Designing a minibinder against ribosomal protein uS17

The target is uS17, a protein of the small ribosomal subunit of Nitratidesulfovibrio vulgaris. Its site spans strands and loops, mixing hydrophobic side chains with many basic ones. The binder has 94 residues. All structures and binding changes here are computational predictions, not measurements.

Target sequence: MSEATYQRKGRTLVGIVVSDKNDKTIVVRVETLVKHPLLKKYVRRRKKFTAHDPMNECGIGDKVKIIEFRPLSRNKRWHLESILEKAV

Starting binder sequence: HGKSPALLAEEAYQFRLLARVIDYYMAIQENLYDAGTSAQGAREPENSRRQRREYARDARENRRQARRLKRKEGAVVRLYVESNRRIEALRRQQ

Backbone model:
């Protein structure tokens, strides 16, 4: 039973909502700093992720945490996990 | 006296090479992450034998893809190193 109920959490990302135009859907811009291990150079990457917001809670400018909704390896989807900071 | 047009062009080229290297690196990391996830599915006792075989196959494919991407990354790293030597030479001429 305990092994059958073992929970595996997906990765989380923090970003800013840049779109909420589609029903139950937000677009979140995530900025990460990536260091190449051999070249020892940092590159700042910005990437947009589409996430599910089932209660339409988010607005543009909100700082949010999204979580990878985990199927094992075939279909990756992101879900709103929490709103960290509301835009004014 | 600002930078010569040749130096500016080479620096722009080097920046594009770095962006490509980082894109390959990130794709490698994503494939390795997916391989680990699939390997876990291949060991999950609640999965059927057929499902476990499919997960094992996916894990192998992800690892294979990561190796292909690493070869491509290495080629671009070599171009980056060559570009850096040209930049050093151009800077000494200014």

Step 1. Does Tyr55Gly make the binder stick better?

Result: No, predicted binding stays roughly where it was. Tyr55, in helix 2, rests on target Leu72, and glycine gives that up, suggesting the contact adds little at this stage. The start remains the running best.

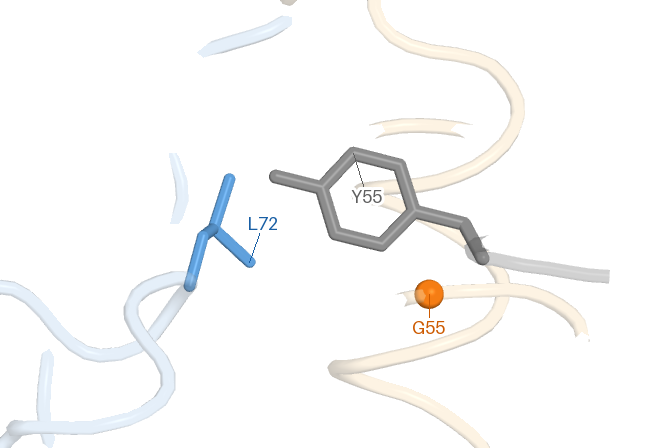
Tyr55Gly beside target Leu72, with the old side chain gray, the new residue orange and the target's residues blue. Here and below, any dashes link polar atoms that lie close in one sampled model; the text goes by what most predictions agree on, which may be fewer bonds.

Step 2. Does Tyr25Phe + Tyr55Asn cost any binding?

Result: No, modelled binding holds, though the edits are not kept. Tyr25, in helix 1, lies against target Val34, His36 and Pro37. Phenylalanine retains the ring, which may suffice, and Tyr55 again seems dispensable, but the variant cannot be placed reliably.

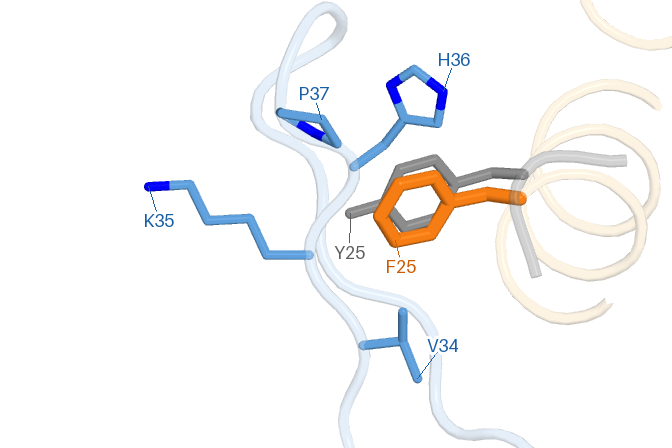
Tyr25Phe with target Val34, His36 and Pro37.

Step 3. Is Ile22Val + Glu46Arg at least as good as the running best?

Result: Yes, it is predicted to surpass it, and both edits carry forward. In helix 1, the smaller Val22 keeps target Val34 and Val43 and trades His36 for Arg45. In the binder's loop, Glu46 only grazes target Glu3, whereas Arg46 lies against target Tyr6. Arginine suits aromatic rings, but either edit could supply the gain.

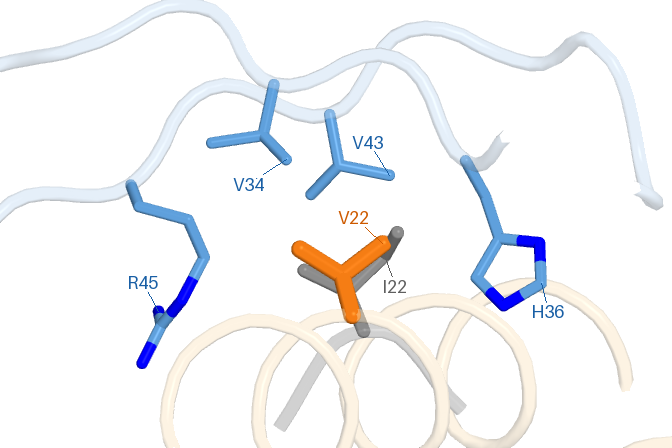
Ile22Val among target Val34, His36, Val43 and Arg45.

Step 4. Is Gln51Asn + Val77Thr a help, a hindrance or neither?

Result: Neither, in the prediction, so the running best stands. In helix 2, Gln51 touches target Glu3 and hydrogen-bonds to the Ala4 backbone; Asn51 meets target Met1 instead, perhaps an even trade. Binder position 77 only brushes target Leu39 either way.

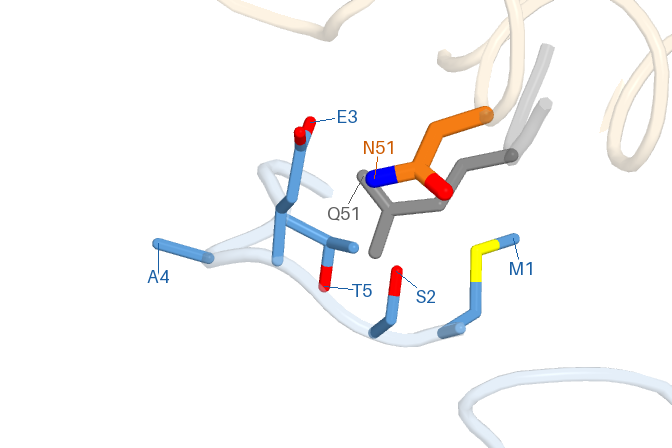
Gln51Asn near target Met1, Glu3 and Ala4.

Step 5. Does Glu30Tyr + Arg46Phe improve binding?

Result: No, computed binding is worse. The edits remove helix 1 Glu30, which pairs with target Lys76 despite sitting near Glu68, and the arginine on target Tyr6. Either loss could matter; the new contacts are too uncertain to tell.

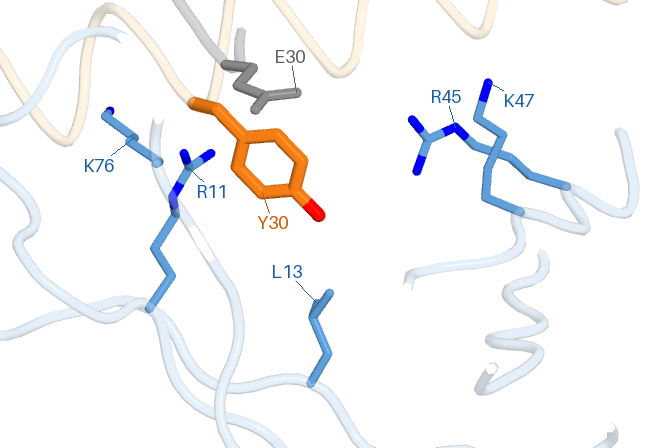
Glu30Tyr near target Arg11, Arg45 and Lys76.

Step 6. Does Asp34Glu + Glu54Tyr cost anything?

Result: No, predicted binding holds, without displacing the running best. Asp34, in helix 1, forms salt bridges with target Arg11, Arg70 and Lys76. Glutamate keeps Arg11 and Lys76, so retaining the charge may be enough. Position 54, in helix 2, hardly reaches the target in either form.

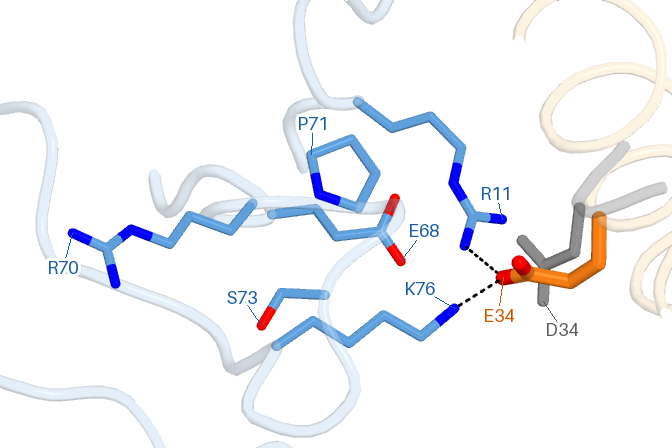
Asp34Glu with target Arg11, Arg70 and Lys76.

Step 7. Does Val22Thr + Arg46Glu clear the bar set by the running best?

Result: No, it is predicted to fall far short. Threonine brings a hydroxyl to the hydrophobic contact with target Val34 and Val43, and glutamate reverses the charge beside target Tyr6. Both are plausible penalties, though no dependable structure supports either.

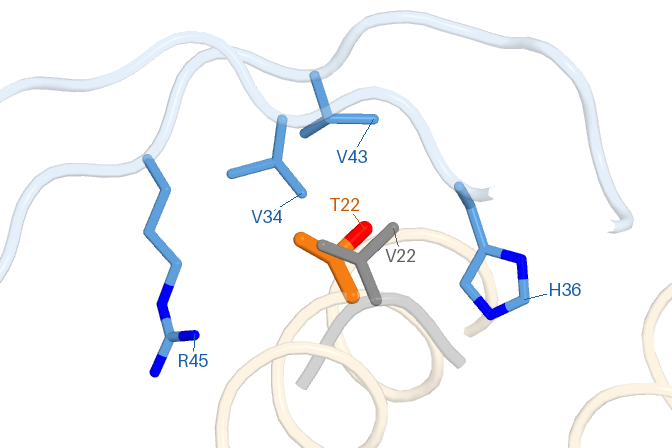
Val22Thr among target Val34, His36, Val43 and Arg45.

Step 8. What is the verdict on Val21Ala: help, hindrance or neither?

Result: A large help to predicted binding, and it joins the running best. Val21, in helix 1, presses on target His36 and Leu39, while alanine only skims them. Target His36 now meets binder Val22 instead of Tyr25. The smaller side chain may relieve crowding and let the helix settle.

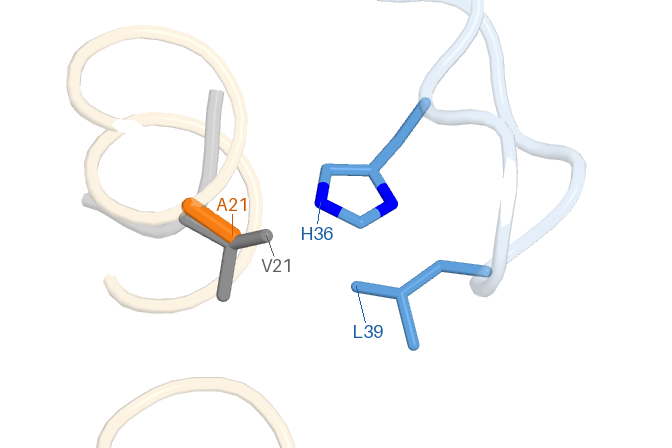
Val21Ala beside target His36 and Leu39.

Step 9. Does Arg57Met + Val77Glu make the binder hold tighter?

Result: No, modelled binding is far worse. Both sit in helix 2, where position 57 has no lasting target contact before or after. Val77 now rests on target Leu39; glutamate leaves it for Leu38 and a hydrogen bond to His36. A charge among these leucines probably costs more than that bond returns.

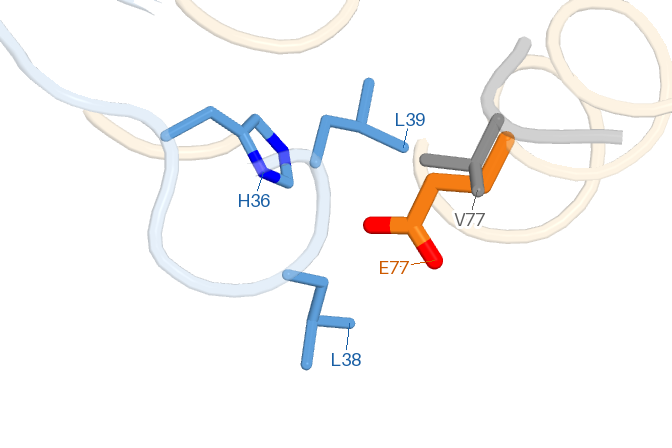
Val77Glu with target His36, Leu38 and Leu39.

Step 10. Does Asp23Phe sacrifice any binding?

Result: Yes, predicted binding drops. Asp23, in helix 1, forms a salt bridge with target Arg45, while phenylalanine finds no stable partner. Binder Ser38 also loses its hydrogen bond to target Arg70. Charge appears more useful here than hydrophobic bulk.

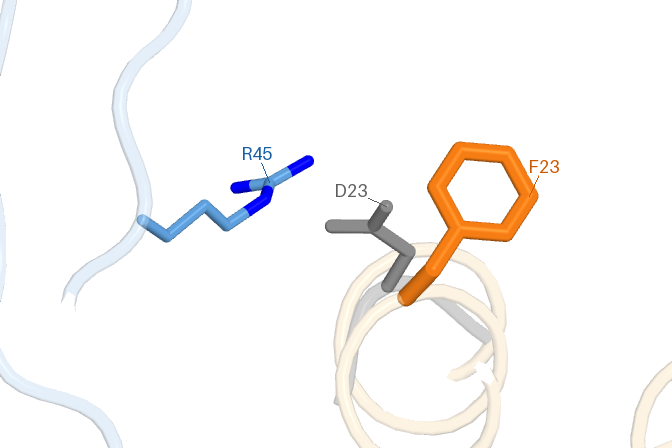
Asp23Phe beside target Arg45.

Step 11. Does Met26Tyr + Asp58Gln measure up to the running best?

Result: No, computed binding falls far short. In helix 1, Tyr26 keeps methionine's contacts with target Val34 and Arg45, though binder Tyr25 loses target Val34. In helix 2, Asp58 pairs with target Arg70, touches Leu72 and hydrogen-bonds to Ser73, all of which neutral Gln58 scarcely reaches. That lost network is a likely cause, but the edits are not tested separately.

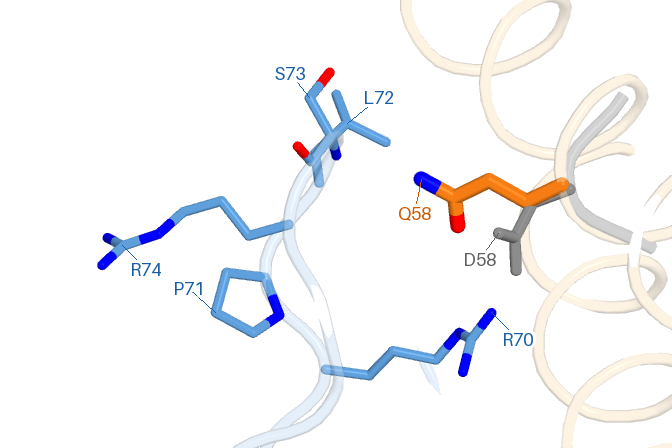
Asp58Gln with target Arg70, Leu72 and Ser73.

Step 12. Does Ser38Asn + Glu44Asp help, hinder or do neither?

Result: It hinders predicted binding. Ser38, in helix 1, hydrogen-bonds to target Arg70, and the larger asparagine does not. Glu44, in the binder's loop, lies against target Tyr6, which the shorter aspartate misses. Length may matter at both positions.

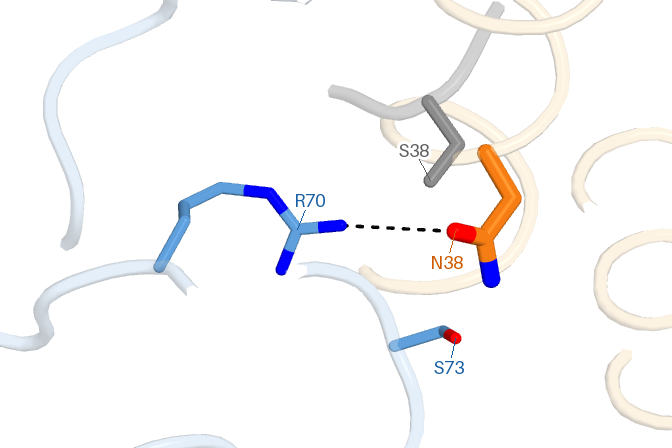
Ser38Asn near target Arg70 and Ser73.

Step 13. Does Leu18Glu + Tyr25Ile strengthen binding?

Result: No, it is expected to be far worse. Leu18, in helix 1, nestles against target Leu39, Lys41 and Val43; glutamate gains a salt bridge to Lys41 but loses Val43. Binder Ile25 keeps target Pro37 and loses Val34. The new charge pair apparently cannot replace the hydrophobic packing.

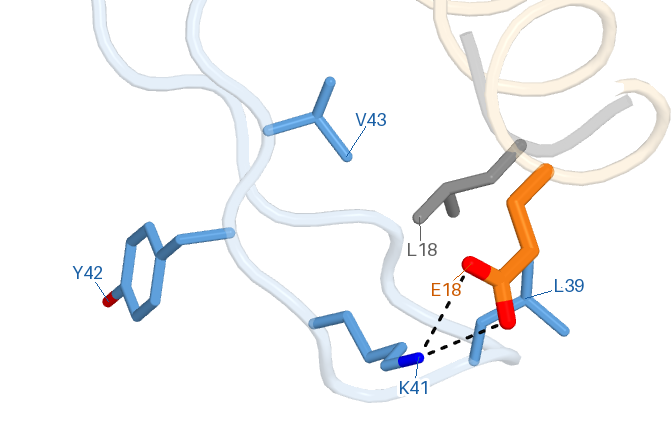
Leu18Glu among target Leu39, Lys41 and Val43.

Step 14. Is there a price for Asp23Glu + Val77Asn?

Result: Yes, modelled binding weakens. Glu23 keeps the salt bridge to target Arg45, and Asn77 keeps target Leu39 while adding Leu38. The contacts do not explain the drop, though a polar amide may sit poorly against leucines.

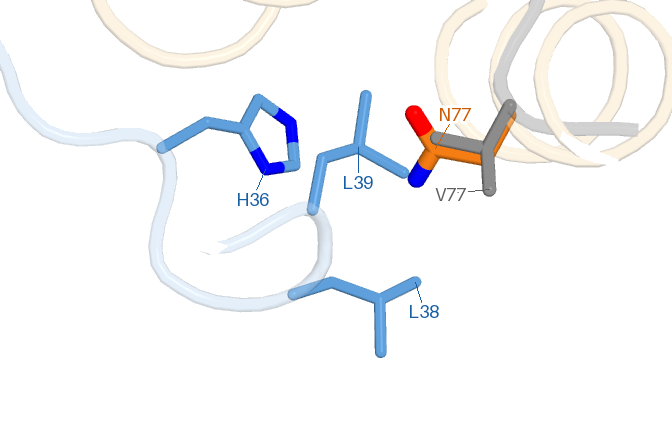
Val77Asn with target His36, Leu38 and Leu39.

Step 15. Does Gln51Tyr + Tyr55Leu at least match the running best?

Result: Yes, it surpasses it in the prediction, and both edits are kept. Gln51 meets target Glu3 and Ala4, whereas Tyr51 lies against target Thr5, Pro71 and Leu72. It also takes over Tyr55's hydrogen bonds to target Gln7 and the Pro71 backbone, while Leu55 still covers target Leu72. The ring may be better placed at 51, but the gain belongs to the pair.

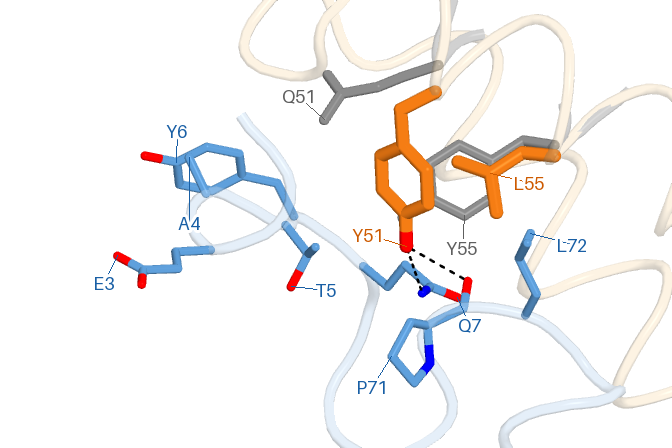
Gln51Tyr + Tyr55Leu with target Thr5, Gln7, Pro71 and Leu72.

Step 16. Is Tyr51Asp + Leu55Trp a help, a hindrance or neither?

Result: A large hindrance to computed binding. Asp51 gives up the tyrosine's packing and hydrogen bonds and merely grazes target Thr5. Trp55 spreads from target Leu72 onto Arg70 and Pro71, which seemingly does not compensate.

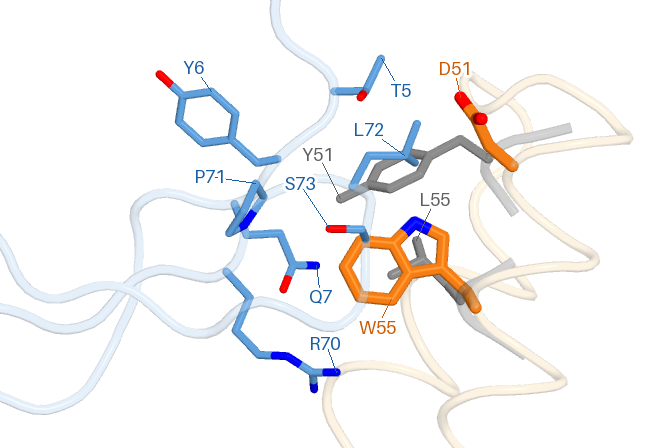
Tyr51Asp + Leu55Trp with target Thr5, Arg70, Pro71 and Leu72.

The overall best is the step 15 design, carrying Val21Ala + Ile22Val + Glu46Arg + Gln51Tyr + Tyr55Leu. It is predicted to bind far better than the start, with a confidently modelled interface.

Final binder sequence: HGKSPALLAEEAYQFRLLARAVDYYMAIQENLYDAGTSAQGAREPRNSRRYRRELARDARENRRQARRLKRKEGAVVRLYVESNRRIEALRRQQ

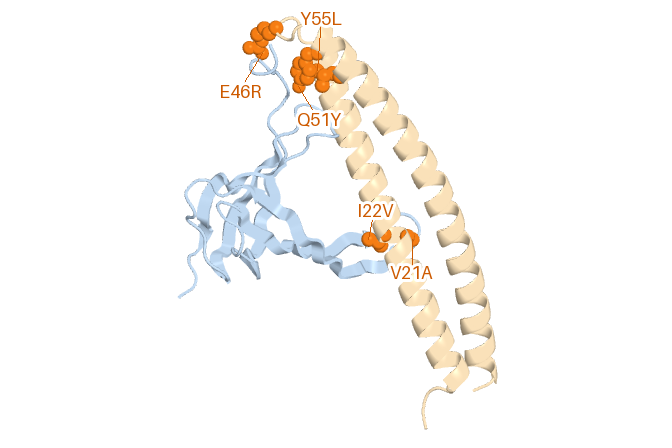
The final complex, with the target pale blue, the binder pale orange and side chains that differ from the start as orange spheres.

Against target Val34, His36, Leu39 and Val43, the predictions favor a hydrophobic binder face of Leu18, Val22, Tyr25, Met26 and Val77, with a small alanine at 21. They favor acids facing the target's basic residues: Asp23 at Arg45, aspartate or glutamate 34 at Arg11 and Lys76, and Asp58 at Arg70, supported by binder Ser38. Binder Glu44 and Arg46 suit target Tyr6, and binder Tyr51 with Leu55 suits target Pro71 and Leu72.

The predictions disfavor charge on the hydrophobic face, loss of the acids at 23 and 58, and replacing Tyr51 with a short acid. Only the preferences for Ala21 and Asp23 rest on single edits; the others are inferred from paired edits and their contacts.